Variants of a minibinder against human Cadherin-18

A tyrosine just past the end of a β-strand marked the binding site on the target, a cadherin domain of human Cadherin-18. The binder was a 66-residue minibinder. All structures and outcomes here were computational predictions, and none came from an assay.

Target sequence: SMPSYLMEVYENAKIGTVVGTVLAQDPDSTNSLVRYFINYNVEDDRFFNIDANTGTIRTTKVLDREETPWYNITVTASEIDNPDLLSHVTVGIRVLDVNDNPP

Starting binder sequence: GRRVSIIEARKPKLEIIRGKYLSLVYIDEYGSTVGLGFPLEKHTFTVVPDPKNDITYVIERERPPD

Backbone model:
Amino acid sequence: SMPSYLMEVYENAKIGTVVGTVLAQDPDSTNSLVRYFINYNVEDDRFFNIDANTGTIRTTKVLDREETPWYNITVTASEIDNPDLLSHVTVGIRVLDVNDNPP
Amino acid sequence: GRRVSIIEARKPKLEIIRGKYLSLVYIDEYGSTVGLGFPLEKHTFTVVPDPKNDITYVIERERPPD
């Protein structure tokens, strides 16, 4: 299916660079504190971390567009009050080419 | 071959969700709160606390392929 989020990050971004933020919506929640986690499926998912409280995605390694120009990751949100109530979002992350000519 | 990952987790919280996923929320070496989820069908875990250094090692192994 289509990713729920499309995000971008430059290929030479330093480790810890913010990529974007996910907000998972639950259909019935008005007290919707959630925990976010990335579903670990393959080694490629280890290029990014997610802040469990805020949904902010950051890099964990320096990216190389020629090696991997695109990532798909699955973020799962679990309600703190109902941990078995899960929602899943797909995040597409495009690795952007660096302009080597600074202004 | 079998892949092994070692996660150095400060203040880890581990939960099993729906009997299917291990949720690990922890503080990483940079001070960020990190969330990881693992399908239990595809992974095994060994949890080794080191309270002297305020670190828990979560050793994750992929199950062998069929």

In the starting model, binder strand 4 paired with the target through backbone hydrogen bonds, joining binder T33, G35 and G37 to target A52, I50, I38 and that tyrosine, Y40. Binder strands 2 and 3 lay against target F37 and L86. Each mutant was made from, and compared with, the best design so far, called the reference. Changes always refer to binder positions.

R3Q replaced a strand 1 arginine that only grazed target Y40 and E43. The change was predicted to leave the stability of the complex about the same, and it was not kept. The glutamine made no lasting contact. Binder E60 gained a salt bridge to target R46, while binder S5 and H43 let go of target Y40, so gains and losses may have cancelled.

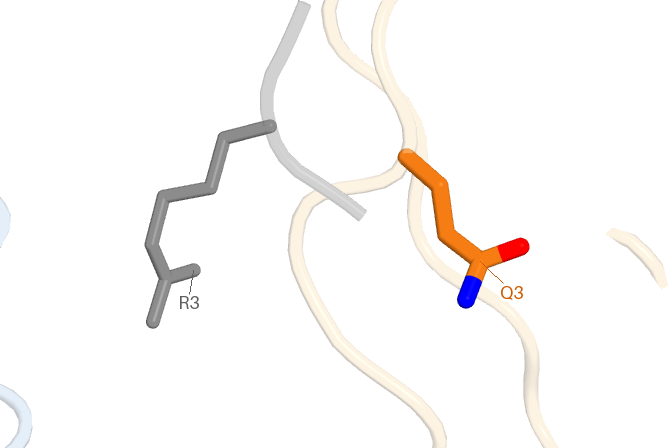
R3Q with the old binder laid onto the new pose, the old side chain gray and the new orange; target residues, blue in close-ups, are too distant to be drawn here. The close-ups each come from a single predicted structure, whose polar contacts are dashed; the text goes by what most predictions agree on, which may be fewer bonds.

S32W put a large aromatic ring on strand 4, where the serine had no consistent partner. Judged against the reference, it conferred improved predicted binding, and this mutant became the reference. The tryptophan rested against target G16 and R58. A longer side chain probably helped by reaching a patch that serine was too short to use.

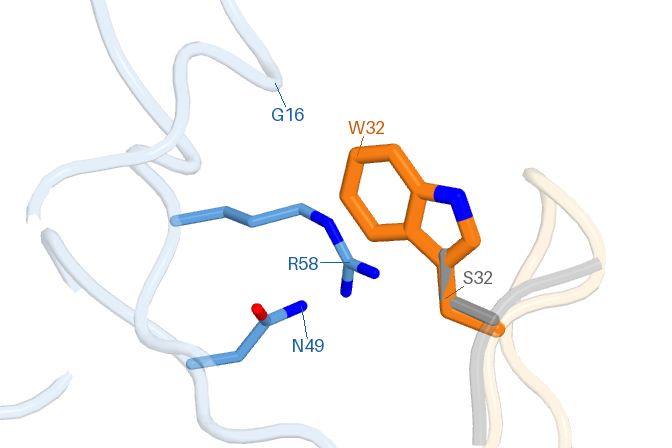
S32W with target G16, N49 and R58.

L24S exchanged a strand 3 leucine, in marginal contact with target F37, for a small polar residue. It rendered the binder far less potent in the prediction, and L24 stayed. No bound arrangement could be modelled reliably. Since the leucine had contributed so little directly, it may have been supporting the binder's own fold.

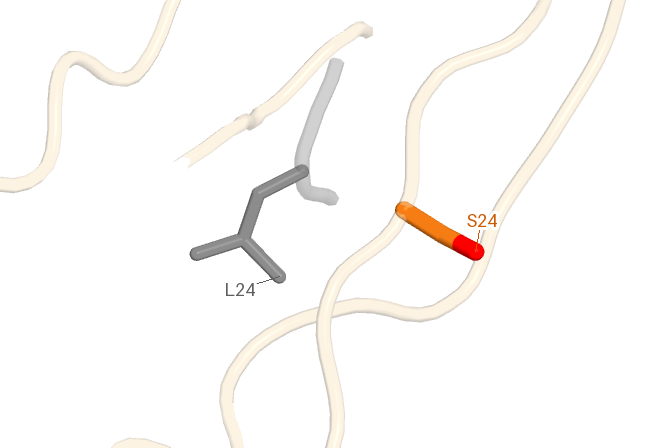
L24S laid onto the earlier design's pose, with no target residue near enough to draw.

Y21S/E60D shortened two side chains. In the reference, Y21 on strand 3 lay against target N39 and T76 and hydrogen-bonded to both, while E60 on strand 6 touched target Y40. Computed binding was far weaker than that of the reference, and both changes were dropped. The mutant had no dependable placement on the target. Loss of the tyrosine's ring and reach was a plausible cause, but neither change was tested alone.

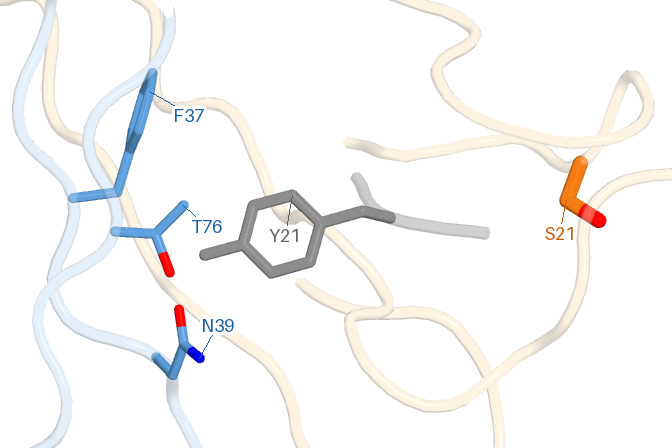
Y21S laid onto the earlier design's pose, with target F37, N39 and T76.

G37L added a side chain to a strand 4 glycine whose backbone bonded to target I38 and Y40. It was predicted to stabilize the complex and was carried forward. The leucine preserved those bonds and settled against target F37, N39 and T76, and binder R18 gained a backbone hydrogen bond to target D84. The likely benefit was nonpolar cover for a surface that glycine had left open. Leucine also generally suits a β-strand better than glycine does.

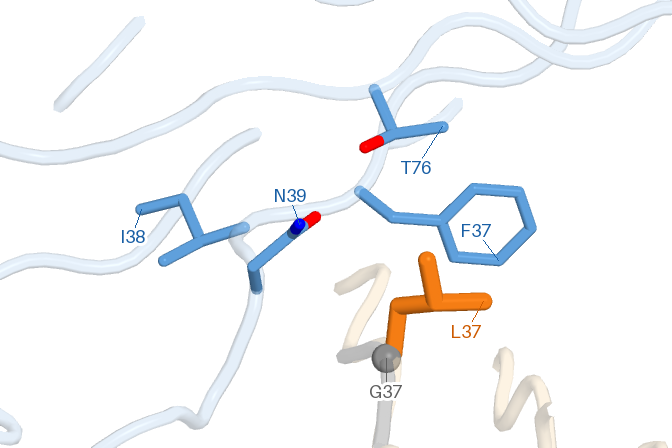
G37L with target F37, I38, N39 and T76.

E60L swapped the strand 6 glutamate lying against target Y40 for a hydrophobic residue. Compared with the reference, it improved modelled binding and was kept. The leucine itself only brushed target V42. Binder L36 now met target Y40, and binder S5 traded its hydrogen bond to that tyrosine for one to target R46, also touching target V42. The leucine's own contacts did not explain the gain, which may have come from these shifts or from removing a charge at the interface.

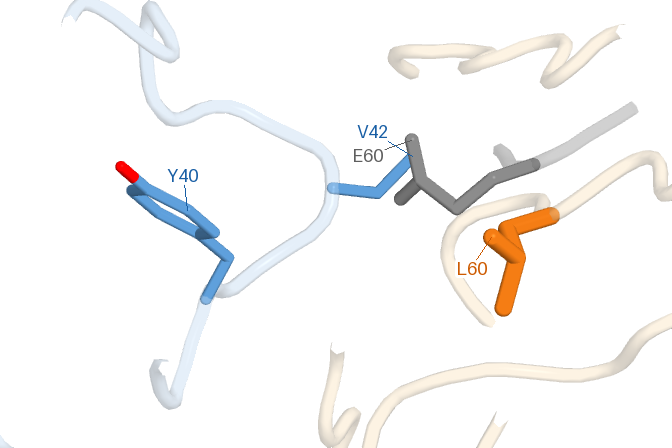
E60L with target Y40 and V42.

H43Y enlarged a strand 5 histidine that touched target N41 and V42 and hydrogen-bonded to the backbone of the latter. The binder came out neither more nor less potent in the prediction, so the reference stood. The tyrosine lay against target Y40 instead. Binder S5 turned back from target V42 and R46 to Y40, binder L36 reached target R46, and binder R3 lost target E43. This looked like an even exchange of contacts.

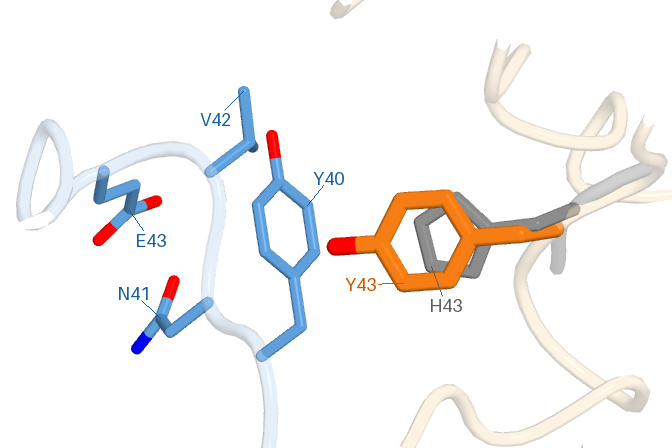
H43Y with target Y40, N41, V42 and E43.

W32Y/L37M altered two strand 4 residues, the tryptophan on target G16 and R58 and the leucine on target F37, N39 and T76. Predicted binding was on par with that of the reference, and the pair was not adopted. The tyrosine held target R58 but not G16, and the methionine reproduced the leucine's contacts, backbone bonds included. Both sites appeared to accept side chains of similar character.

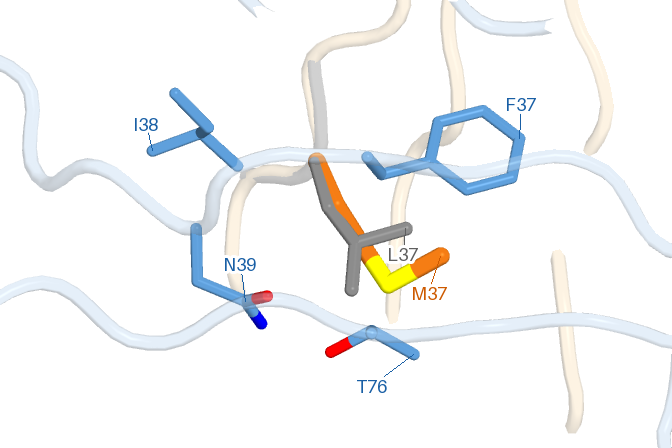
L37M with target F37, I38, N39 and T76.

G35I/L36Y added bulk in the middle of strand 4, where the glycine paired with the backbone of target I38 and I50 and the leucine leaned on target Y40. The pair was predicted to destabilize the complex severely and was discarded. No trustworthy bound pose emerged. A branched side chain at position 35 could have kept the backbones from approaching closely enough to pair, although the tyrosine could also have been responsible.

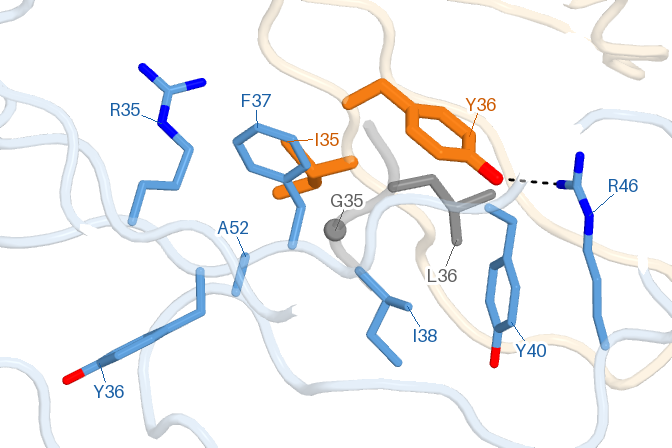
G35I/L36Y with target R35, Y36, F37, I38, Y40, R46 and A52.

V4W placed an indole ring on strand 1, where the valine had only skimmed target V42. Against the reference, it conferred no appreciable change in computed binding, and V4 remained. The tryptophan made the same faint contact, so the extra bulk apparently found nothing more to cover.

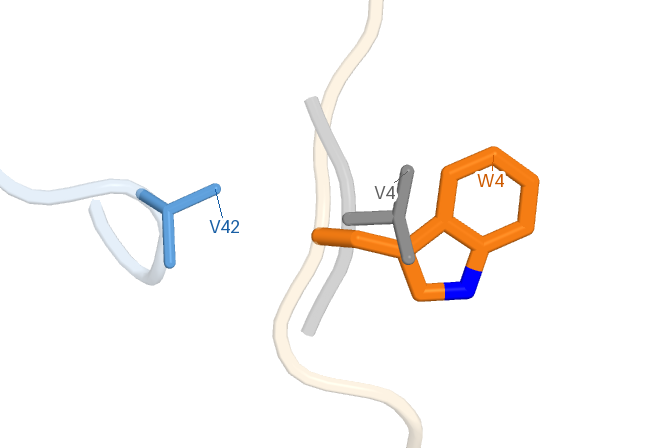
V4W with target V42.

W32E put an acid in place of the tryptophan covering target G16 and R58. It left the binder about equally potent in the prediction, and W32 was retained. The glutamate formed a salt bridge with target R58 but also sat near the negative charge of target D51. Charge pairing seemed able to substitute for ring packing, with repulsion perhaps limiting any further benefit.

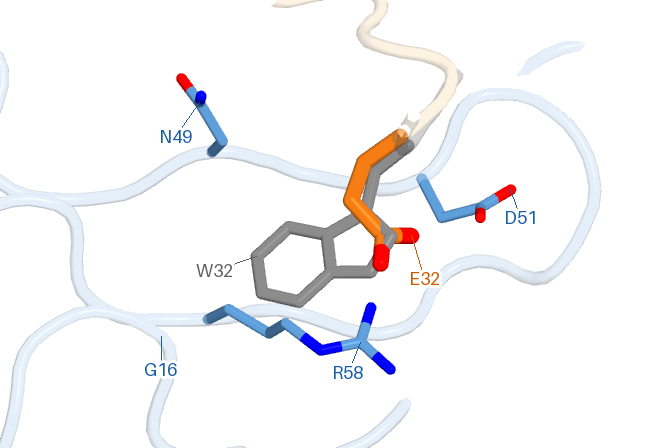
W32E with target G16, N49, D51 and R58.

S5D introduced a charge on strand 1, where the serine touched target V42 and hydrogen-bonded to target R46. Modelled binding roughly matched that of the reference, which stayed in place. The aspartate kept the first contact and turned the second into a salt bridge. The cost of stripping water from the charges may have offset their attraction.

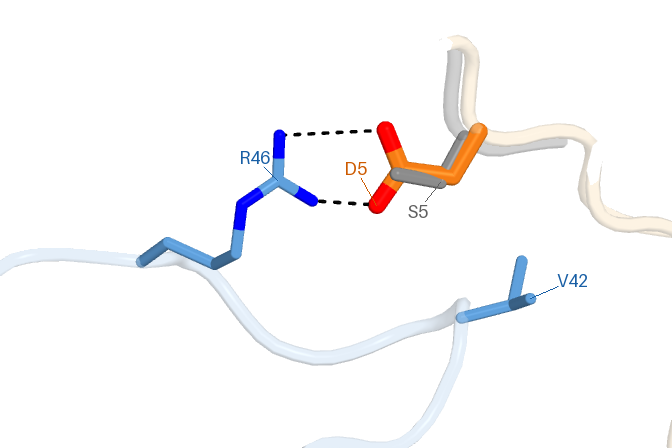
S5D with target V42 and R46.

F38W widened the strand 4 ring that sat against target Y40 and N41. The predicted stability of the complex was essentially unchanged, and the mutant was set aside. The tryptophan contacted only target Y40, suggesting that a bigger ring had little to gain along this loop.

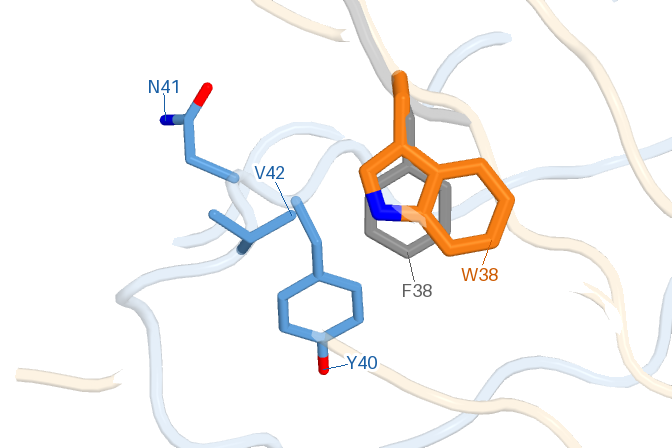
F38W with target Y40, N41 and V42.

L37F/R61M replaced the leucine on target F37, N39 and T76, along with a strand 6 arginine at the fringe of target V42. Judged against the reference, the pair made little difference to predicted binding and was not kept. The phenylalanine retained the leucine's contacts and extended to target L86, while the methionine had no persistent partner. Leucine had probably already covered most of the useful surface.

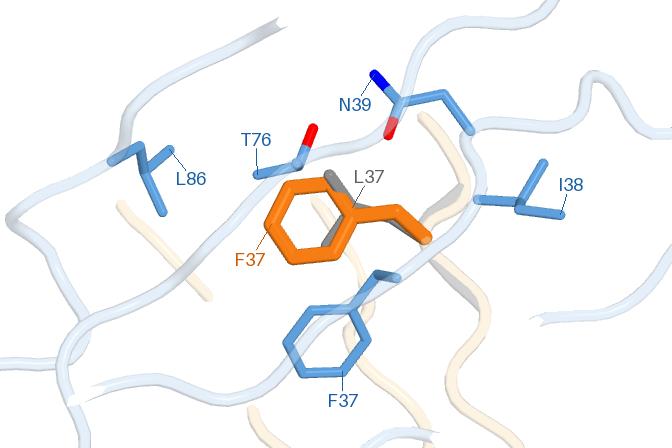
Binder L37F with target F37, I38, N39, T76 and L86.

F38I/H43Y changed two residues facing the same target loop. The phenylalanine had touched target Y40 and N41, and the histidine target N41 and V42. Together the changes rendered the binder more potent in the prediction, and this mutant became the reference. The isoleucine scarcely reached target Y40, whereas the new tyrosine lay against Y40 and V42 and kept the hydrogen bond to the V42 backbone. Binder L60 closed onto target Y40, binder S5 shifted there from target V42, and binder R3 formed a salt bridge with target E43. H43Y alone had been neutral, so the gain required F38I, either by itself or in combination. The smaller residue may have made room for its neighbours to settle around the loop.

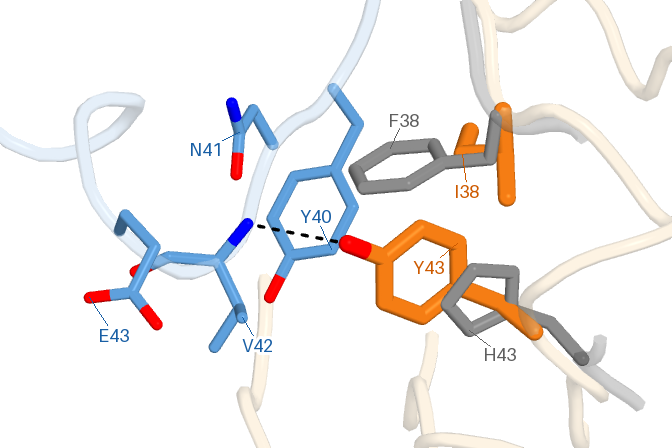
F38I/H43Y with target Y40, N41, V42 and E43.

R3K/V34K introduced two lysines. The strand 1 arginine had touched target V42 and paired with target E43, and the strand 4 valine had rested on target N49. Expected binding was far weaker than that of the reference, and neither change was kept. Both lysines maintained the earlier contacts, which therefore did not explain the loss. Because position 3 had tolerated glutamine in an earlier background, a partly buried charge at position 34 was the likelier cause, though it was not isolated.

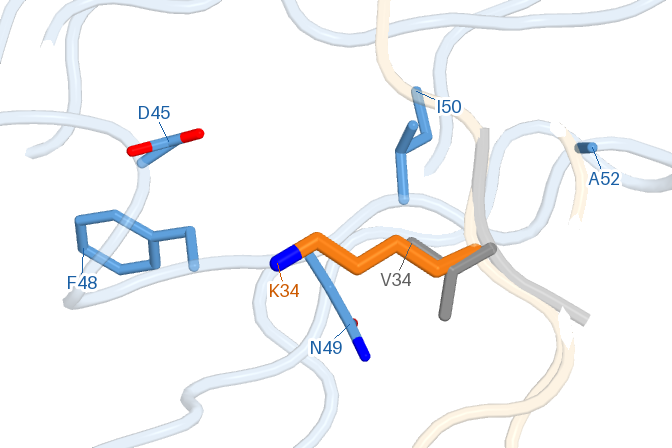
V34K with target D45, F48, N49, I50 and A52.

V34W put a large ring in place of the same valine on target N49. It was predicted to destabilize the complex, and V34 stayed. The tryptophan still touched target N49, but binder D28 lost its hydrogen bond to that residue and binder Y30 came away from target I15. The bulk probably displaced neighbours that fitted well around a compact valine.

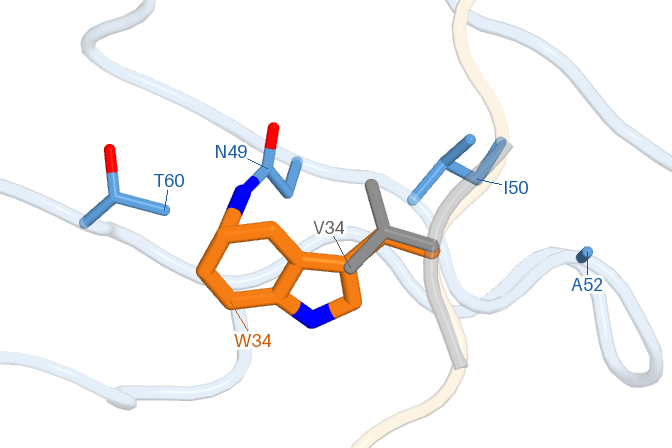
V34W with target N49, I50, A52 and T60.

The best design overall carried S32W/G37L/F38I/H43Y/E60L. Its predicted binding was far better than that of the start, and its interface was modelled with confidence.

Final binder sequence: GRRVSIIEARKPKLEIIRGKYLSLVYIDEYGWTVGLLIPLEKYTFTVVPDPKNDITYVILRERPPD

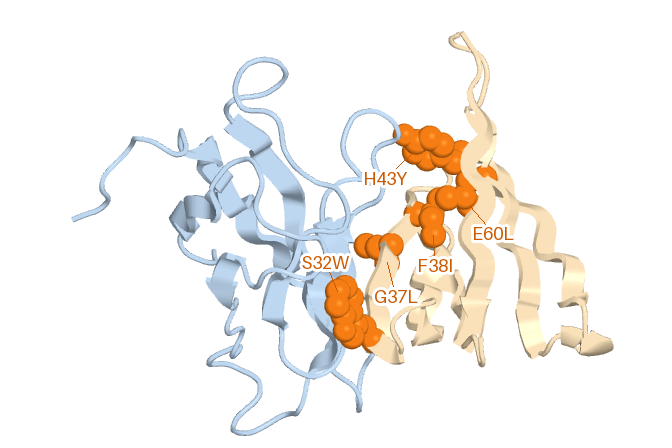
The whole final complex, with the target pale blue, the binder pale orange and side chains that differ from the start as orange spheres.

The predictions favored a binder built around backbone pairing between its positions 33, 35 and 37 and target A52, I50, I38 and Y40. Binder position 37 did best with a sizeable hydrophobic side chain over target F37, N39 and T76, with methionine and phenylalanine matching leucine in double mutants. Position 32 needed to reach target R58, with either an aromatic ring or an acid. Around target Y40 and V42, the preferred binder set was isoleucine at 38, tyrosine at 43 and leucine at 60. Extra bulk at 4 or 38, or a salt bridge from 5, brought no computed advantage.

The predictions also favored keeping a compact valine at binder position 34 and leucine at 24, despite the latter's slight contact with the target. On the less certain evidence of double mutants, the changes to avoid were added bulk at 35 and 36, shortening Y21 together with position 60, and a positive charge at 34.